# A nanobody against a DUF2019 protein, mutation by mutation

The target, a DUF2019 domain-containing protein from Bacillaceae, has just one tryptophan. It sits in a largely helical site, among aliphatic side chains and polar neighbors, and this was the surface our nanobody faced. All structures and effects on binding here were computed, and none was measured in an experiment.

The target sequence: MQKDTSKLIDEFIKNAVVQGEATLEGNYKKGNNAANKLIKIIDNMKRDINLAEKMIDKLIESNEPNVKIWACSVALDIDYKFKEAEQILEHITNSPELGILSLSAEMVLENHKGEKTT

The starting nanobody: DVQLVESGGGLVNPGGSLRLSCAASGRTSSNDVMGWFRQAPGKEREFVVAILGGGRTHDAVSLEGRFTISRDNAKNTVYLQINSLRPEDTAVYYCASGRPGPGYSPEDPDGYDYWGQGTLVTVSS

Folding the sequences together gives this model.
């Protein structure tokens, strides 16, 4: 049943915001719990590419940096809006005021750039 | 598998400096995040500093910038420069290697896949 795309978007946003805030606070158990919930949502997205594309289209417009980081990571993984996802991640990487979240964005980019060059 | 071997630990006077090395071997990647942690007797392992594959660094705010990481990719070695040593810096120092990705925090020890044996730093009182 794909009728709850909006509910999955809301859950993705909620957990990405929690994960980002917990990481900034150094509360790794809370952050890891939220990340595990995100991974389950992402597994559903990777099993249903039409769902994934619909969710990514909405999520990359979020005003929350960590929502965009997670959504762009999925976009790169499934090769959907890849160039747009790279540009969003590059902008976040170059925003040092975002603290450790700018490092998270850089780590996502390095993973994909390193694999492509080899 | 990755093997990490720390060296450079020893006895130092307060106010002194020390440089630790971590040689990496095995199945390494230039994209790996390399971190330094420490564990004083009776305490939990504590984040010190990390370096990303592109060279960007992140350090624990509580350590007031006294710890600097650098990387020599040609030698597969990371270094930890410790300045203005204090008795509370006495600990076993560990090098660690982890993979990049969303949700990965360089401060979270659970995010690191490989760990060295550690090298002891003792700051005399």
């Amino acid at each position: 049943m794909q009728k709850d795309t909006s509910k999955l978007i809301d859950e993705f946003i909620k957990n990405a915001v929690v994960q980002g805030e917990a990481t900034l606070e150094g509360n790794y158990k809370k952050g890891n719990n939220a990340a595990n919930k995100l991974i389950k949502i992402i597994d559903n997205m990777k099993r249903d590419i039409n769902l994934a594309e619909k969710m990514i289209d909405k999520l990359i417009e979020s005003n929350e940096p960590n929502v965009k980081i997670w959504a762009c990571s999925v976009a790169l993984d499934i090769d959907y809006k890849f160039k747009e996802a790279e540009q969003i991640l590059e902008h976040i990487t170059n925003s040092p005021e975002l603290g450790i979240l700018s490092l998270s964005a850089e780590m996502v980019l390095e993973n994909h750039k390193g694999e492509k060059t080899t | 598998d990755v093997q990490l071997v720390e060296s450079g630990g020893g006895l130092v006077n307060p106010g002194g400096s020390l440089r630790l090395s971590c040689a990496a071997s095995g199945r390494t990647s230039s994209n790996d995040v390399m971190g330094w942690f420490r564990q004083a007797p009776g305490k939990e392992r504590e984040f010190v500093v990390a370096i990303l594959g592109g060279g960007r660094t992140h350090d624990a705010v509580s350590l007031e910038g006294r710890f600097t990481i650098s990387r020599d990719n040609a030698k597969n070695t990371v270094y930890l420069q410790i300045n203005s040593l204090r008795p509370e810096d006495t600990a076993v120092y560990y090098c660690a290697s982890g993979r990049p990705g969303p949700g990965y925090s360089p401060e979270d020890p659970d995010g690191y896949d490989y760990w060295g044996q550690g090298t002891l730093v003792t700051v005399s009182s």

Residues are numbered sequentially along each chain, without an antibody numbering scheme. At the start, the binder's CDR1 met target M107 and E110, and CDR2 lay against target S102, L103 and E106. CDR3 stretched from target N111, past the tryptophan, W70, to Y28. Each trial was made on the best design so far, which we will call the working design, and was compared with it.

## Along CDR3

The first trial made the change Y104L, and the predicted hold on the target was neither tighter nor looser. The binder's tyrosine had rested against target M107, and leucine did likewise, which suggests that this contact needed no aromatic ring. The tyrosine stayed.

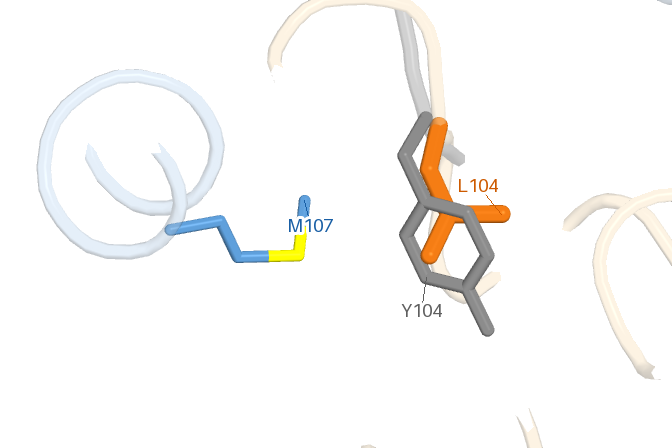
Y104L is shown beside target M107, with the old side chain in gray, the new one in orange and the target in blue. In every panel, a dashed line is a polar contact in that particular model; the discussion ignores those that don't recur across predictions.

The G101S and P106E mutations together severely compromised predicted affinity. Binder G101 had grazed target M107 and V108, and binder P106 had leaned on target I100. The variant could not be placed reliably. A charge against a hydrophobic patch may have been costly, as may the loss of the loop shape that glycine and proline allow.

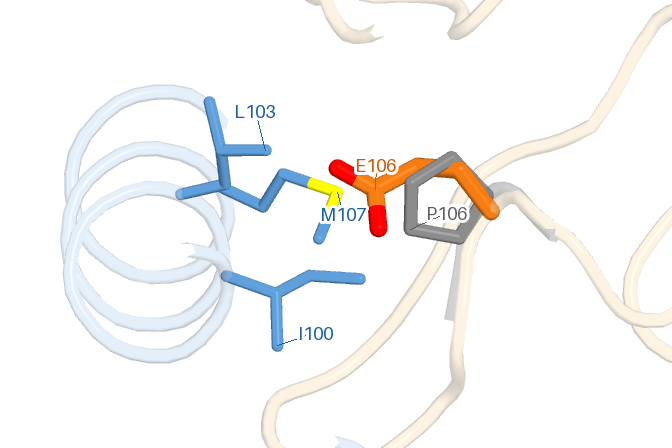
P106E is shown near target I100, L103 and M107, with the variant laid onto the earlier design's pose.

With P102T and D108F, the binder was predicted to bind far less readily. Its P102 had nestled against target W70, S73 and V108, while its D108 had touched target Y28 and hydrogen-bonded to N32. Phenylalanine cannot make that bond, but with two mutations and no dependable pose, the cause remained open.

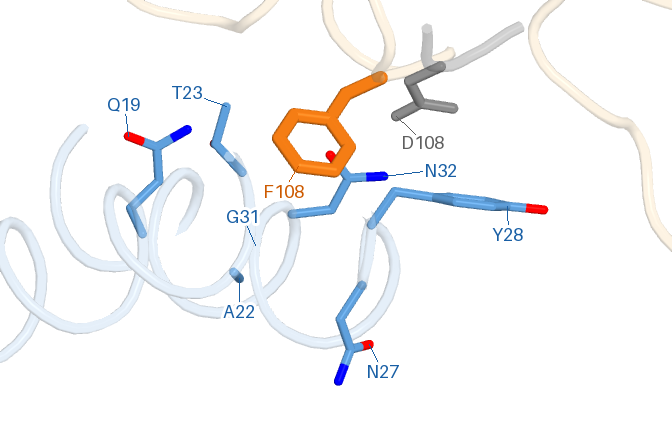
D108F is shown with nearby target residues, including Q19, T23, Y28 and N32.

For this binder, Y104I with D108H hindered predicted binding. The pair altered the side chains facing target M107 and target Y28 and N32, and the model settled on no clear arrangement. Both this trial and the last had replaced binder D108, a hint of its value that neither isolated.

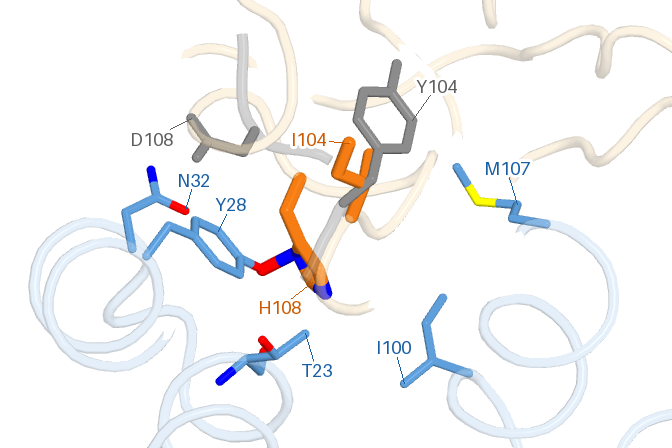
Y104I and D108H are shown with target T23, Y28, N32, I100 and M107.

The computed outcome for E107R was a loss. The binder's glutamate had hydrogen-bonded to target Y28 and lain against both that ring and I100. Reversing the charge may have disturbed this arrangement, though the arginine's position was too uncertain to tell. The starting nanobody remained the working design.

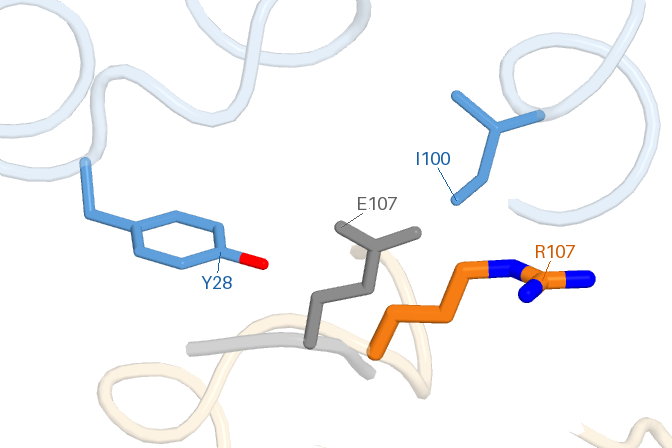
E107R is shown beside target Y28 and I100.

After P102Y, predicted binding was far better than that of the working design. Proline had touched target W70, S73 and V108. Tyrosine kept W70, reached target I39 and I42, and made a backbone hydrogen bond to S73. Binder P106 also gained contact with target L103 and M107, while binder S105 left target Y28. The long aromatic side chain probably covered hydrophobic surface that proline could not reach. P102Y was carried forward.

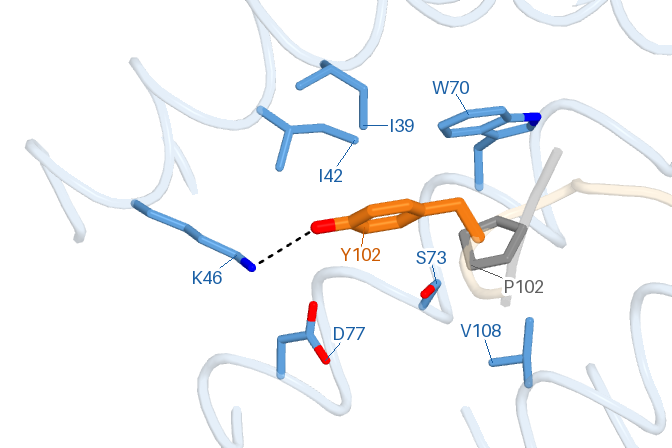
P102Y is shown among target residues including I39, I42, W70 and S73.

## CDR2 and the middle of CDR3

The next change was R56P, and the predicted hold became much looser. Binder R56 had formed a salt bridge with target E106, hydrogen-bonded to target S102 and lain along L103. Proline offers neither the charge nor the hydrogen-bond donors, and it restricts the backbone. No trustworthy pose emerged.

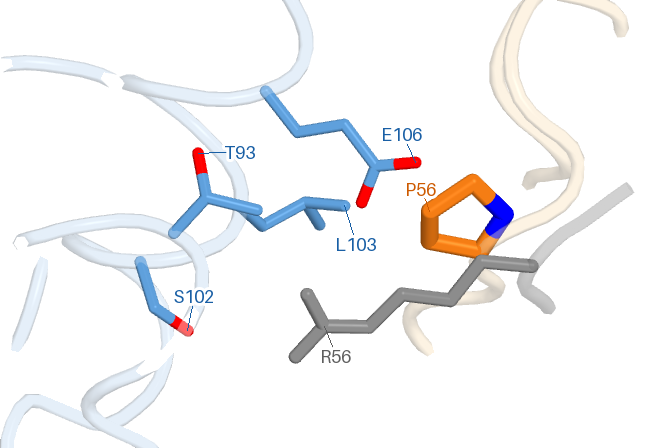
R56P is shown with target T93, S102, L103 and E106.

The G54S and R56S mutations sharply reduced predicted affinity. Binder G54 had only brushed target E110, and now both serines hydrogen-bonded to target E106. Gone, however, were the arginine's salt bridge and its contacts with target S102 and L103. Short, neutral hydroxyls seemed a poor substitute for a long, charged side chain.

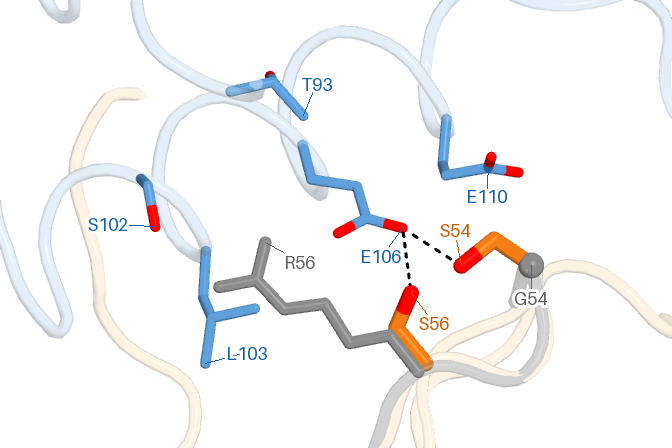
G54S and R56S are shown with target T93, S102, L103, E106 and E110.

Carrying Y102S and Y104R, the binder was expected to bind less readily. Serine still touched target W70 but lost I39, I42 and the bond to S73. At binder position 104, a contact with target A35 gave way to a hydrogen bond with N32. The new polar contacts apparently did not repay the lost hydrophobic ones, although the two mutations could not be weighed separately.

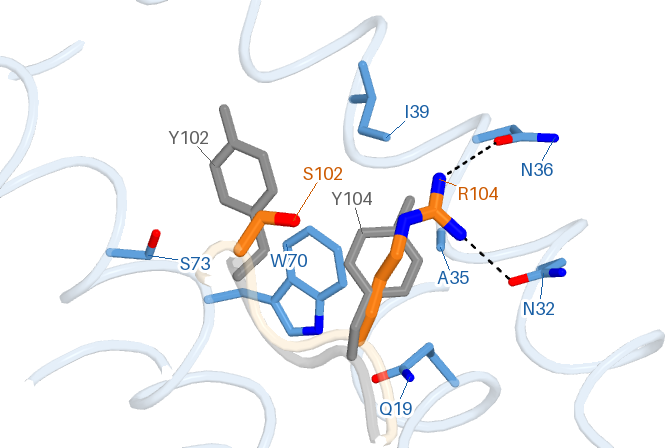
Y102S and Y104R are shown with target residues including N32, A35, I39, W70 and S73.

Together, G54S and P109I helped predicted binding. Serine again supplied a hydrogen bond to target E106 that glycine had lacked, this time with binder R56 still in place. Binder P109 had rested on target Y28, whereas isoleucine found no lasting partner, and binder D108 also slipped off that ring. The added bond is a plausible reason for the gain, but a change in loop shape could have contributed. Both mutations joined the working design.

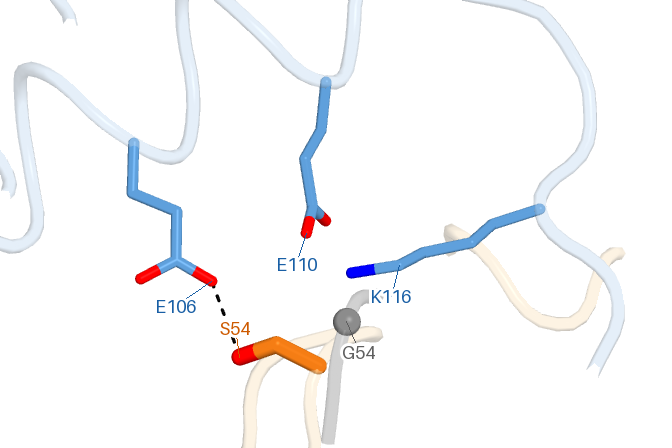
G54S is shown near target E106, E110 and K116.

For R99N, the computed outcome was a gain. Binder R99 had only skimmed target E110, N111 and E115, while the asparagine made a backbone hydrogen bond to N111. Elsewhere, binder V33 lost touch with target M107, and binder Y104 lost a backbone bond to target S104. Perhaps the compact residue let the loop sit better, though the contacts did not fully explain the result. R99N was kept.

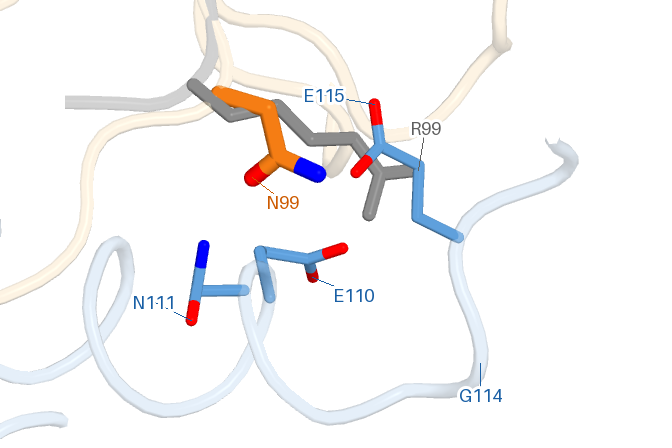
R99N is shown with target E110, N111, G114 and E115.

Modeled binding after R56S and T57L was far worse than that of the working design. Serine hydrogen-bonded to target E106 but gave up the salt bridge, the bonds to target S102 and the T93 backbone, and the contact with L103. Leucine, like the threonine before it, hardly reached target L103. Every variant lacking binder R56 had now fared much worse, which pointed to the arginine.

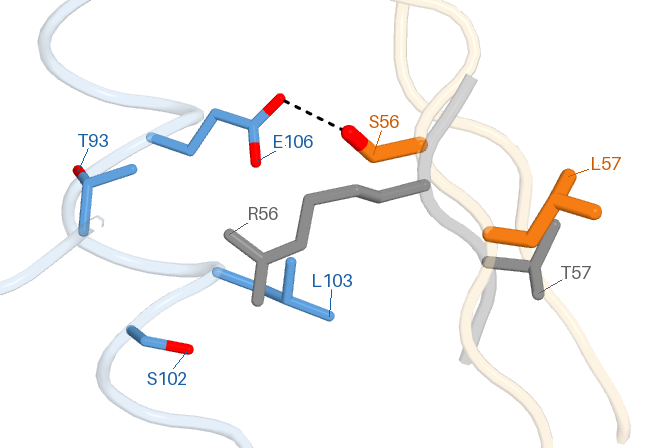
R56S and T57L are shown with target T93, S102, L103 and E106.

## Around the tryptophan

We come to the change G103R, which left the predicted hold much looser. The binder's glycine had sat lightly against target Q19, I69, W70, S104 and V108. With so many neighbors, there was probably no room for arginine, although the variant gave no reliable pose to confirm it.

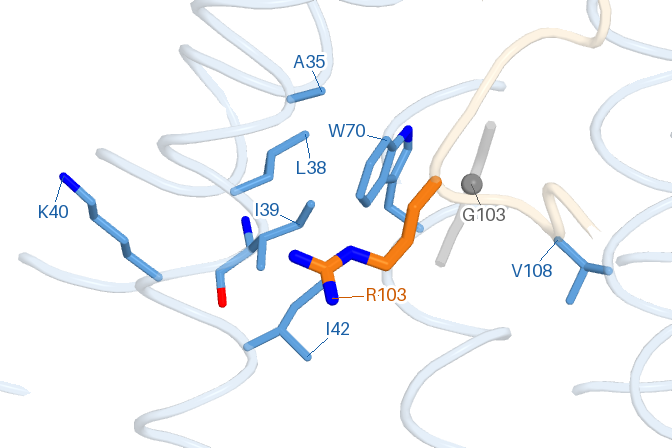
G103R is shown near target residues including I39, I42, W70 and V108, with the variant laid onto the earlier design's pose.

The Y102I mutation greatly compromised predicted affinity. Isoleucine touched target W70, S73 and V108, just as the original proline had, and lost the tyrosine's contacts with I39 and I42 and its backbone bond to S73. New hydrogen bonds from binder G103 and D108 did not make up the difference. Hydrophobicity alone seemed insufficient here without the ring's reach.

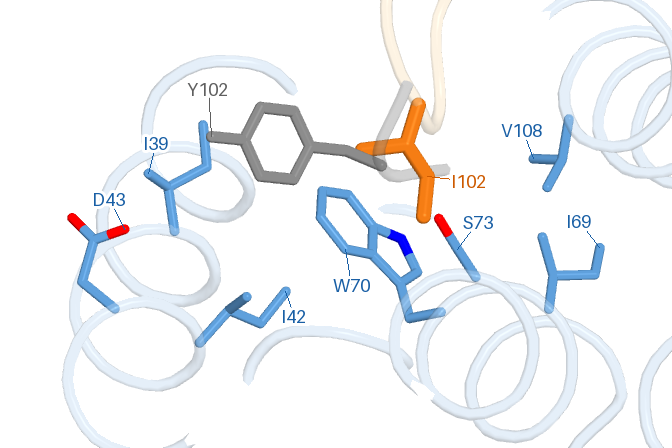
Y102I is shown among target residues including I39, I42, W70, S73 and V108.

## The edges: CDR1 and the far end of CDR3

With N31Y, the binder was predicted to bind about as before. Its asparagine had only lightly touched target E110 and K113, and tyrosine lay against both, as well as G114. The added contact brought no clear benefit, perhaps because this polar edge offered little hydrophobic surface to bury. The mutation was not kept.

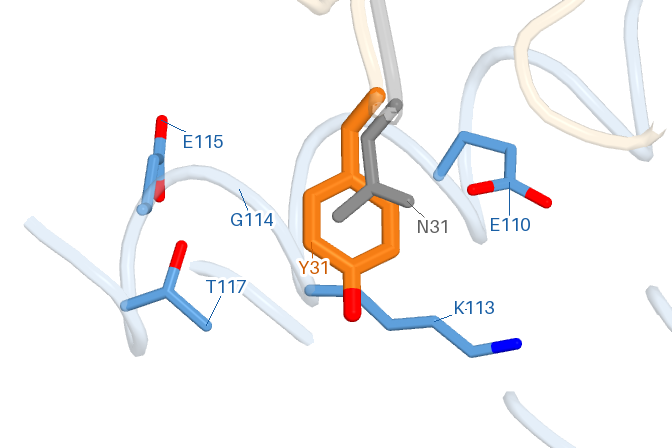
N31Y is shown with target residues including E110, K113 and G114.

In combination, E107R and I109M helped predicted binding. Binder E107 had by now been touching only target I100. Arginine instead hydrogen-bonded to the backbone of target T23 and L24 and rested against G26, while methionine reached target Y28, which isoleucine had not. Arginine suits backbone carbonyls, and flexible methionine can drape over a ring. Remember that E107R alone had been a loss in the starting design, so its effect may have depended on the methionine or on the intervening mutations. The pair was carried forward.

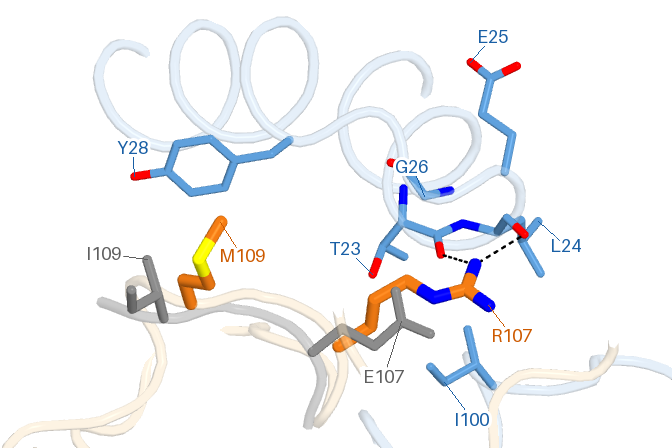
E107R and I109M are shown with target T23, L24, E25, G26, Y28 and I100.

The computed outcome for N31L was a wash. In this working design, binder N31 touched target E110 and hydrogen-bonded to its backbone, whereas leucine made no persistent contact. As with N31Y, the position appeared to matter little, and asparagine stayed.

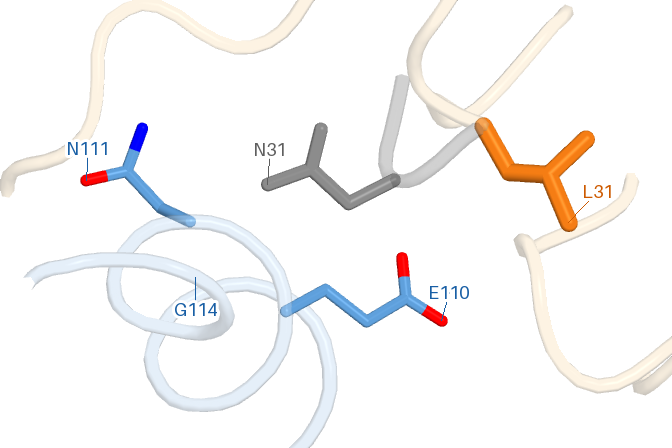
N31L is shown near target E110, N111 and G114.

## The whole interface

The best design overall carried G54S, R99N, P102Y, E107R and P109M, the last by way of isoleucine. Its interface was modeled with confidence, and it was predicted to bind far better than the starting nanobody.

Its sequence: DVQLVESGGGLVNPGGSLRLSCAASGRTSSNDVMGWFRQAPGKEREFVVAILGSGRTHDAVSLEGRFTISRDNAKNTVYLQINSLRPEDTAVYYCASGNPGYGYSPRDMDGYDYWGQGTLVTVSS

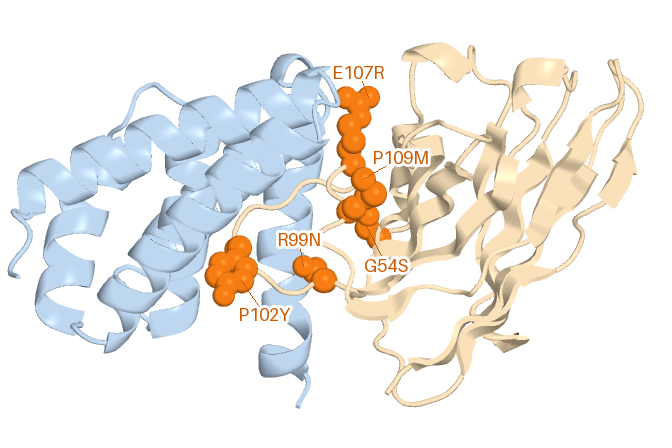
The final complex is shown with the target in pale blue, the binder in pale orange and the side chains that differ from the start as orange spheres.

So what does this target want? Above all, the predictions favor tyrosine at binder position 102, reaching past target W70 to I39 and I42, and arginine at binder position 56, pairing with target E106 and bonding to S102. They favor keeping glycine at binder position 103, where space looks tight, and asparagine over arginine at binder position 99, beside target M107 and N111.

With less certainty, since the evidence came from paired mutations, they favor the binder's S54 beside target E106, its R107 toward the backbone of target T23 and L24, and its M109 on target Y28. The same caution applies to keeping binder P106 on the hydrophobic patch of target I100, L103 and M107, and binder D108, which ended up bonded to target Q19 and T23. Binder position 31 appeared tolerant.

What the predictions disfavor is a shorter side chain at binder position 102, the loss of the arginine at 56, or a bulky charged residue at 103.